Student: Which surface does the binder cover on this target, an ATP synthase epsilon chain from the PVC group?

The target sequence is: MSFQCTIVTPEQQLLDQTVTQAILPAHDGQIGILTSRAPLLVKLGLGKLQIDLAGGKRQTYLVDGGIAQMKDNKLTVLTSAAWAPQDIDAAAARAEYDEALNAKPSDQRGVQDRQRKLNRAKMKQEMAGAK

The starting binder, a 76-residue minibinder, is: GEIFRFKFRFGNVTLTPKQIRFILFILRLFSEDDEEEIEELIEEVEERVEKLEKNGEEIDAEDIEEIVIDVIIERQ

Backbone model:
Amino acid sequence: MSFQCTIVTPEQQLLDQTVTQAILPAHDGQIGILTSRAPLLVKLGLGKLQIDLAGGKRQTYLVDGGIAQMKDNKLTVLTSAAWAPQDIDAAAARAEYDEALNAKPSDQRGVQDRQRKLNRAKMKQEMAGAK
Amino acid sequence: GEIFRFKFRFGNVTLTPKQIRFILFILRLFSEDDEEEIEELIEEVEERVEKLEKNGEEIDAEDIEEIVIDVIIERQ
């Protein structure tokens, strides 16, 4: 069985398709979404968002934060930071990594932000290479 | 464009019009356009940002978006 999945950023709608499964990068781990589930609301972390389209194709997006809602057999993902693999500039991702590596944070929050930026840039480079 | 009826100022963070629109979109969606609830959510976000800045934390626009999401989830 299938459900509608919509992925939205401030700039655009990245996806609006019928899907059979989604795997979300919740801030505390991965969560699988299938049809016929109870409503849920989840905070997204940094990670890969995997979509299995009704035709059997699989798509992956990188997301960094946001919120996902499953309601009325519709998954809505709202995020300000999402990338499809084909839209990732590998050279820019490497520059992002180098910039974060050179940061000198002065508090615990800054240390966590640096690590998140390093992880995000690394994932971008991996996704751009894998296609 | 929509008029921004809600004035919000999250510490020393500068938000672009796109970031403001996204925050308002989230707030309106989860409050079902209840203006009083939106104001309450904004006030809670403002309080959290003020507390973080008083503790010396550096906050950017992405942090604001995450705080908005935290507030929404915690009120569900």

Tutor: It covers a largely hydrophobic patch of the target's strands, including Leu41, Ile67 and Leu78, with Pro10 and Ser80 in adjoining loops. The target also presents positive charges at Lys43 and, on a helix, Arg109. The binder meets this surface mainly with its first and third helices. Every structure and effect described here is computed rather than measured.

Student: Each step is compared with the parent, the best design so far. Does D63Q improve or worsen binding?

Tutor: Neither; it looks neutral in the prediction. Asp63, on the binder's third helix, forms a salt bridge with the target's Arg109, which uncharged glutamine only grazes. That bridge seems dispensable, so the parent stays.

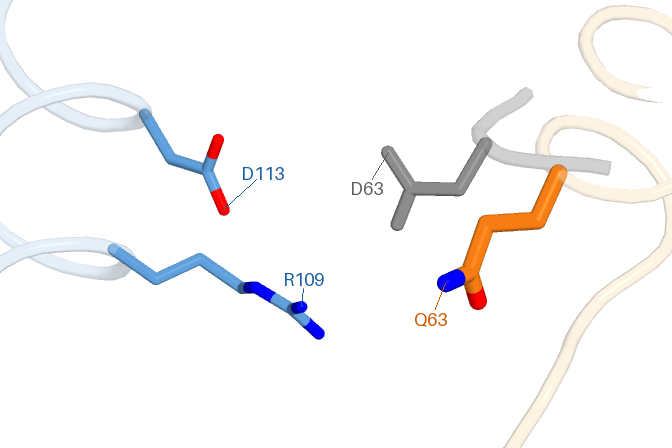
D63Q beside the target's Arg109 and Asp113, with the old side chain gray, the new one orange and target residues blue. Here and below, any dashes link polar atoms that lie close in one sampled model; the description keeps to bonds found in a majority of the models.

Student: Does K18E+I26V+E58D push affinity up or down?

Tutor: Neither direction, the prediction suggests. On the binder's first helix, Glu18 and Val26 settle against the target's Pro10 and Leu78 respectively, which their predecessors only brush. In the binder's loop, Asp58 loses the faint contact Glu58 has with Arg109. These changes bring no net gain and are dropped.

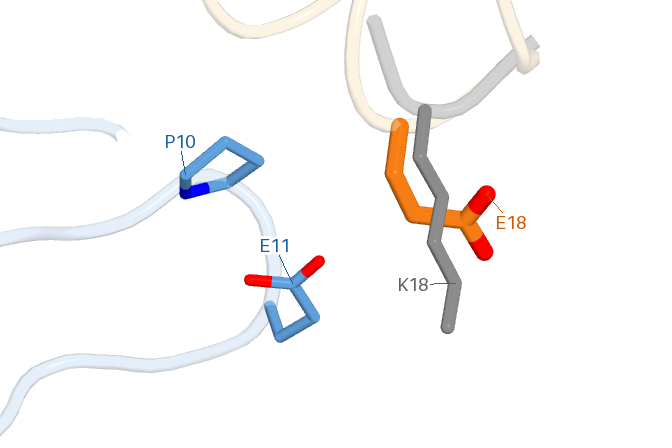
K18E with the target's Pro10 and Glu11.

Student: How does the E57M variant bind compared with the parent?

Tutor: It is predicted to bind about as well. The binder's loop residue Glu57 lies against the target's Arg109 and pairs with its charge, whereas methionine hardly reaches it. Again, one bridge to this arginine appears expendable, perhaps because another acid remains. Glu57 stays.

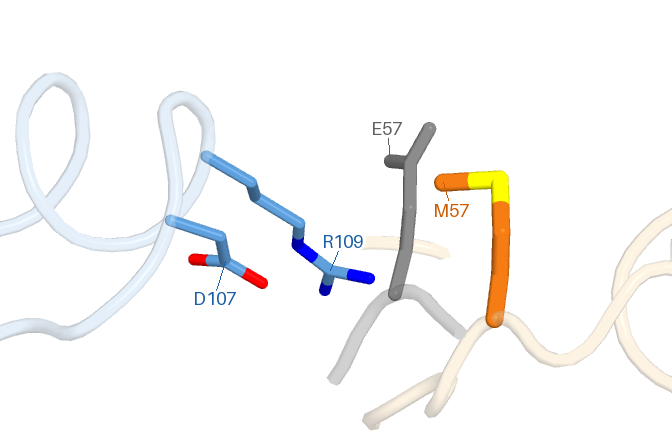
E57M near the target's Asp107 and Arg109.

Student: Summarise the consequence of K18V+F22L+D63W.

Tutor: Essentially unaltered binding, as modelled. Phe22, on the binder's first helix, contacts the target's Pro10, Leu78, Thr79 and Ser80; leucine keeps only Pro10 and Ser80. Meanwhile Val18 gains packing on Pro10, and Trp63 rests on Arg109 in place of a salt bridge. The binder's Glu66 replaces Glu57 as a partner for Arg109, and its Leu29 reaches Leu78. Gains may be masking losses, and none of these mutations is kept.

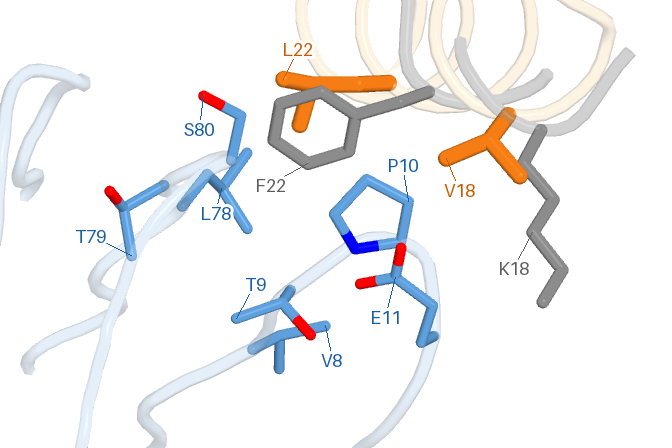
F22L and K18V with the target's Val8 through Glu11 and Leu78 through Ser80.

Student: What would you expect K18S+Q19V+E50R to do?

Tutor: Probably strengthen binding, according to the prediction, and this becomes the parent. The contacts don't explain why. Ser18 only skims the target's Pro10, much as lysine does, while binder positions 19 and 50, on the first and second helices, have no steady target contact before or after. No single mutation can take the credit.

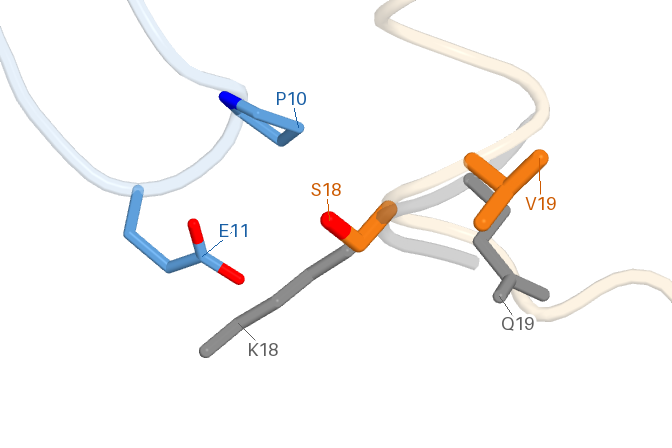
K18S and Q19V near the target's Pro10 and Glu11.

Student: Does F22Y improve binding?

Tutor: No, it is predicted to make binding worse, so Phe22 stays. Tyrosine keeps most of the ring's contacts and adds hydrogen bonds to the target backbone at Leu78, Thr79 and Ser80, but loses Thr9. Accommodating the hydroxyl and stripping away its water may cost more than those bonds repay.

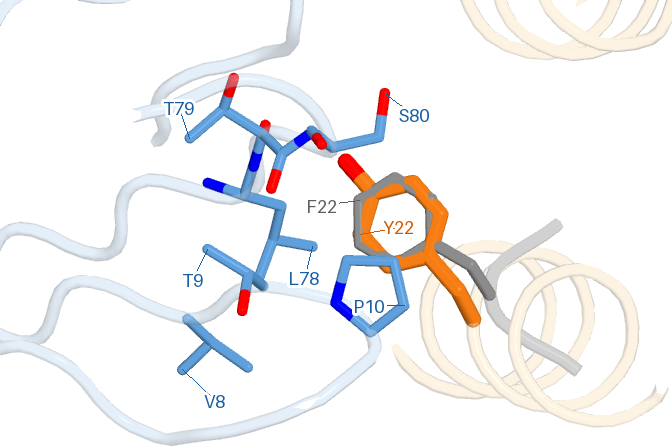
F22Y among the target's Val8, Thr9, Pro10, Leu78, Thr79 and Ser80.

Student: Can you tell me whether I59W helps or hurts?

Tutor: It hurts predicted binding and is dropped. Neither side chain at this binder loop position holds a contact with the target, and the binder's Ile26 actually gains packing on the target's Leu78. The bulky ring might disturb the binder's own fold, but the interface offers no explanation.

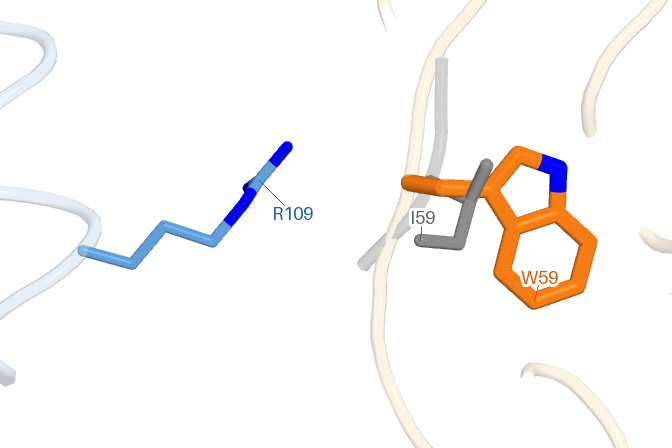
I59W with the target's Arg109.

Student: Which way does E66K move affinity?

Tutor: Down, in the prediction. Glu66, on the binder's third helix, lies along the target's Lys43 and forms a salt bridge with it. Lysine loses both interactions and brings a like charge to the area, which probably accounts for the decline. Glu66 stays.

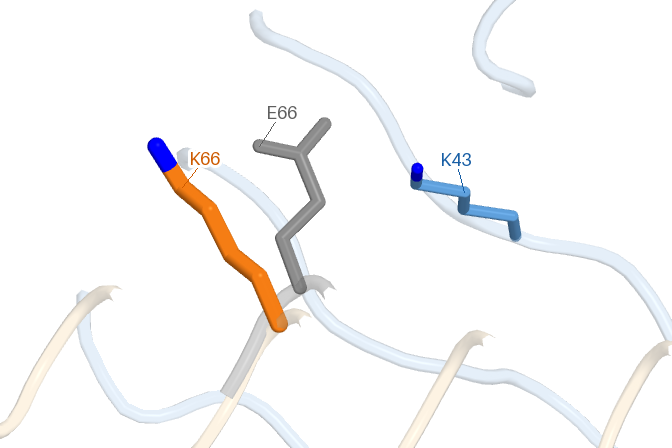
E66K with the target's Lys43.

Student: Describe how the E65I variant compares with the parent.

Tutor: It is predicted to bind more tightly, and it becomes the parent. Glu65, on the binder's third helix, hydrogen-bonds to the target's Ser80; isoleucine packs against that serine instead. A nonpolar side chain may suit this edge because it avoids partly burying a charge.

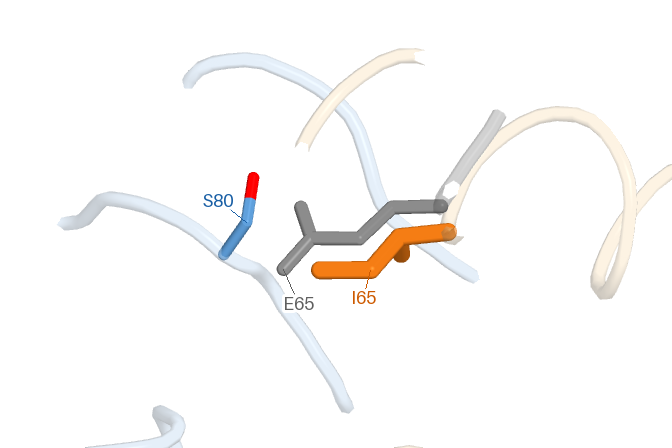
E65I beside the target's Ser80.

Student: What is the consequence of E66H?

Tutor: Reduced binding, as computed. In this parent, the binder's Glu66 bridges to both Lys43 and Arg116 of the target. Histidine makes neither bridge and only brushes the target's Asp64, Gly65 and Ser80, while the binder's Glu62 ends up near the like charge of Asp64. Both replacements at position 66 point to a need for the acid, which is retained.

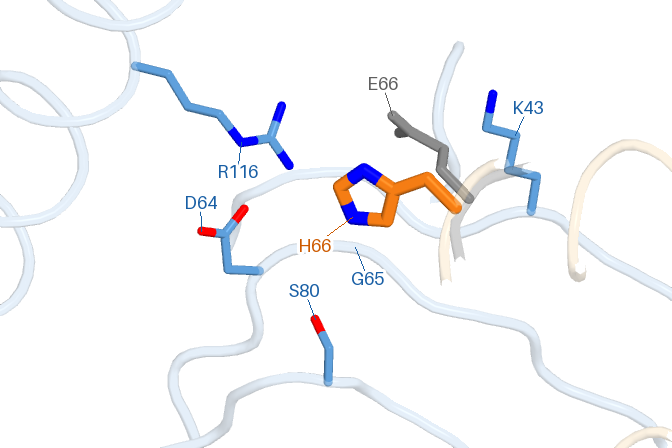
E66H with the target's Lys43, Asp64, Gly65, Ser80 and Arg116.

Student: What should F22L do on its own, if anything?

Tutor: Weaken binding greatly, the prediction says, so it is dropped. The binder's Phe22 now spans the target's Val8, Thr9, Pro10, Leu78 and Thr79, and leucine retains only Pro10. The broad, flat ring apparently fills a space that leucine cannot. The earlier neutral step containing F22L has a different parent and two accompanying mutations, which may hide the cost.

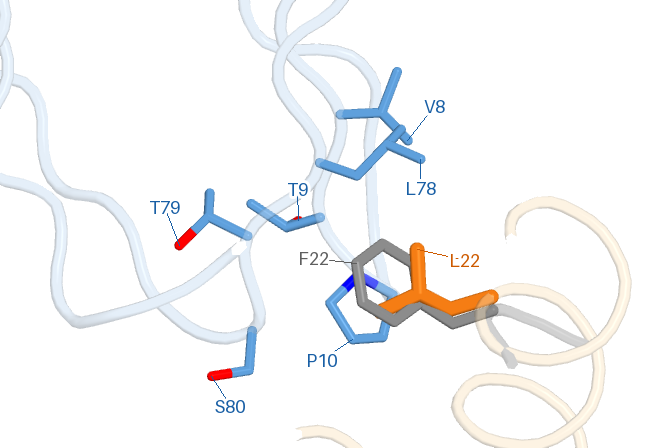
F22L against the target's Val8, Thr9, Pro10, Leu78, Thr79 and Ser80.

Student: Does E32G improve binding?

Tutor: Yes, predicted binding improves, and the mutation is carried forward. The binder's loop residue Glu32 forms a salt bridge with the target's Lys71, which glycine gives up. However, contacts shift along the binder's first helix: Ile26 gains the target's Ile67, and Leu29 gains packing and a backbone hydrogen bond with Gln69, while Phe30 loses both those target residues. Glycine's flexibility may let the helix seat itself better.

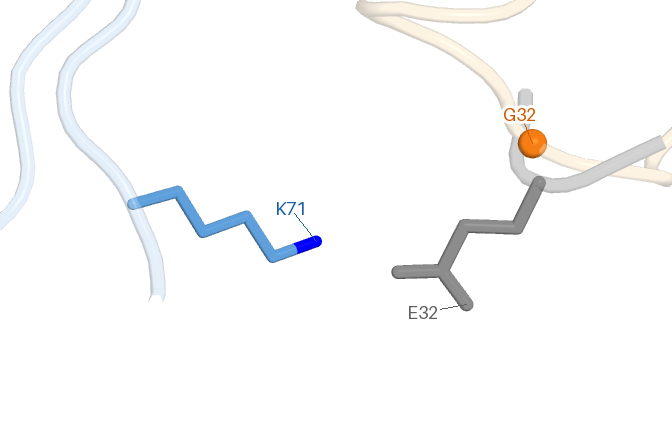
E32G with the target's Lys71.

Student: Is S18K better or worse for binding?

Tutor: Neither; the prediction is about level, and Ser18 stays. Serine only grazes the target's Pro10, while the restored lysine forms a salt bridge with Glu11. That bridge adds no evident benefit, which also casts doubt on K18S as the source of the earlier three-mutation gain.

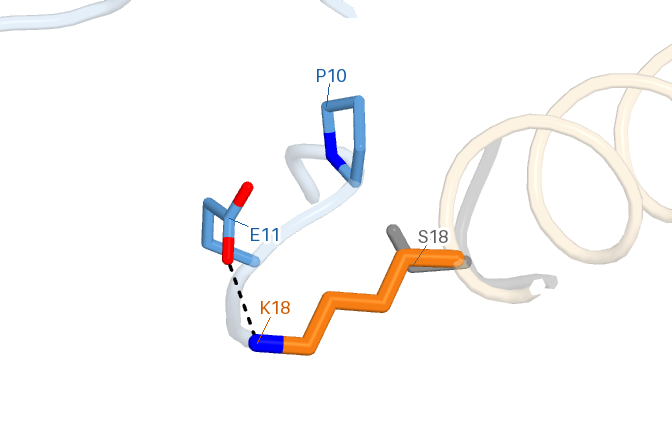
S18K near the target's Pro10 and Glu11.

Student: In your opinion, does F25M raise or lower affinity?

Tutor: It raises predicted affinity, giving a new parent. Phe25, on the binder's first helix, rests on the target's Leu78; methionine keeps that contact and also reaches Val8. Its flexible chain probably follows this hydrophobic surface better than a rigid ring. The gain comes even though the binder's Glu66 loses its bridge to the target's Arg116.

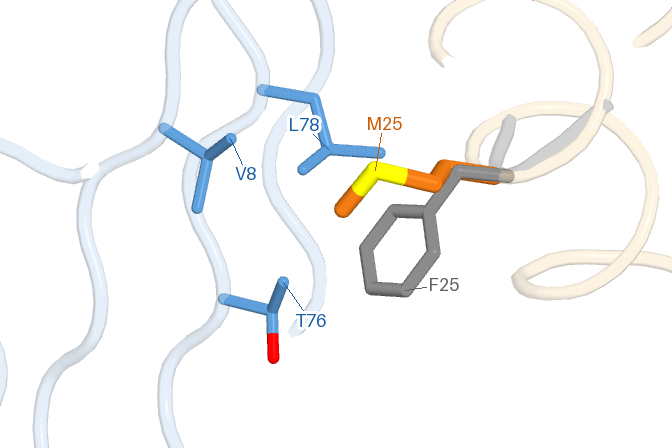
F25M with the target's Val8, Thr76 and Leu78.

Student: How does the E74D variant compare with the parent?

Tutor: Its modelled binding is much the same. Neither acid at this position on the binder's third helix steadily touches the target. The binder's Leu29 picks up a contact with the target's Leu78 without apparent benefit, so Glu74 stays.

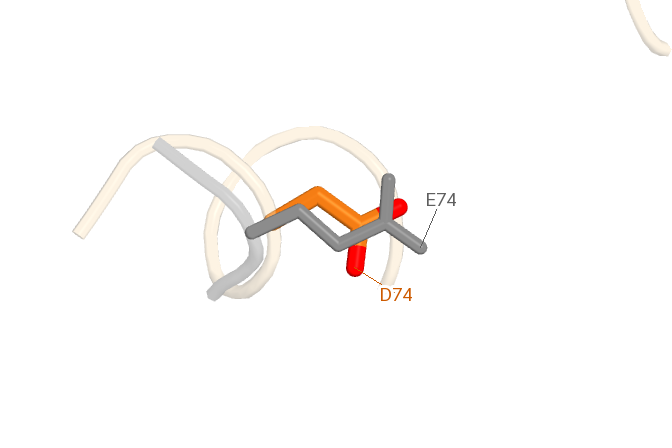
E74D, with no target residue close enough to be drawn.

Student: Sum up the effect of K51E.

Tutor: Binding is predicted to be unaltered, and the parent stands. The mutation reverses a charge on the binder's second helix, where neither side chain engages the target.

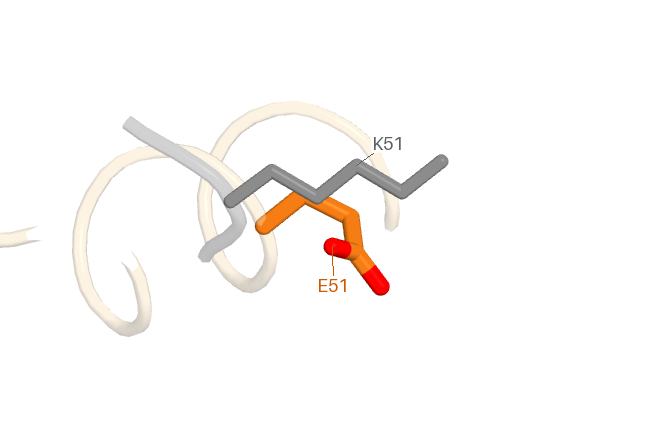
K51E, with no target residue near enough to show.

Student: What do you expect E37L to do?

Tutor: Probably nothing, judging by the prediction. This position is also on the binder's second helix, and swapping an acid for a hydrophobic side chain creates no target contact. It is not kept.

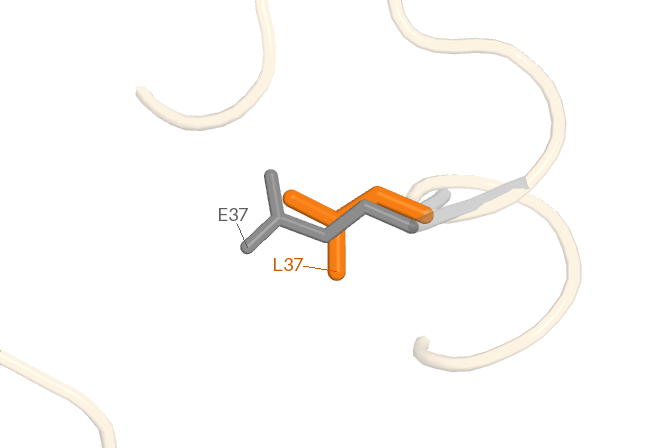
E37L, with no target residue within drawing range.

Student: Which design comes out best overall?

Tutor: The one carrying K18S+Q19V+F25M+E32G+E50R+E65I. It is predicted to bind far better than the starting design, with a confidently modelled interface.

Its sequence is: GEIFRFKFRFGNVTLTPSVIRFILMILRLFSGDDEEEIEELIEEVEERVRKLEKNGEEIDAEDIIEIVIDVIIERQ

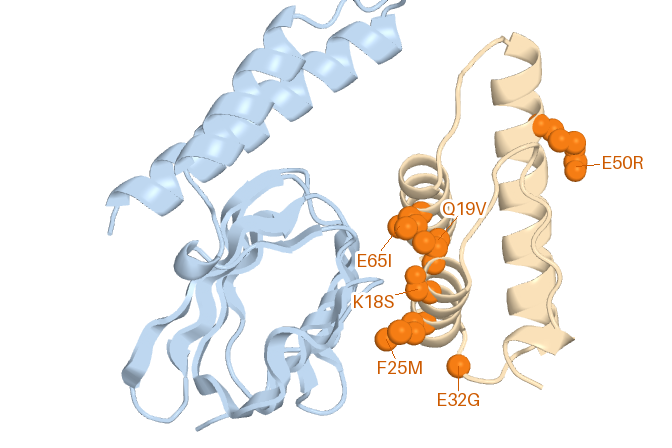
The whole final complex, with the target pale blue, the binder pale orange and side chains that differ from the start as orange spheres.

Student: What does this target want from a binder?

Tutor: The predictions favor close hydrophobic packing from the binder's first helix: phenylalanine at 22 against the target's Pro10 and Leu78, and methionine at 25 against Val8 and Leu78. The binder's Ile26, Leu29, Phe30, Ile69 and Ile73 cover more of the strands, though none is tested alone. Isoleucine is preferred to glutamate at 65, although its Ser80 contact does not persist in the final model, and so is glycine at 32.

They also favor an acid at binder position 66, which joins Asp70 in pairing with the target's Lys43. Individual salt bridges to the target's Arg109, Glu11 and Lys71 appear dispensable. The substitutions to avoid are leucine or tyrosine at 22, lysine or histidine at 66, and tryptophan at 59.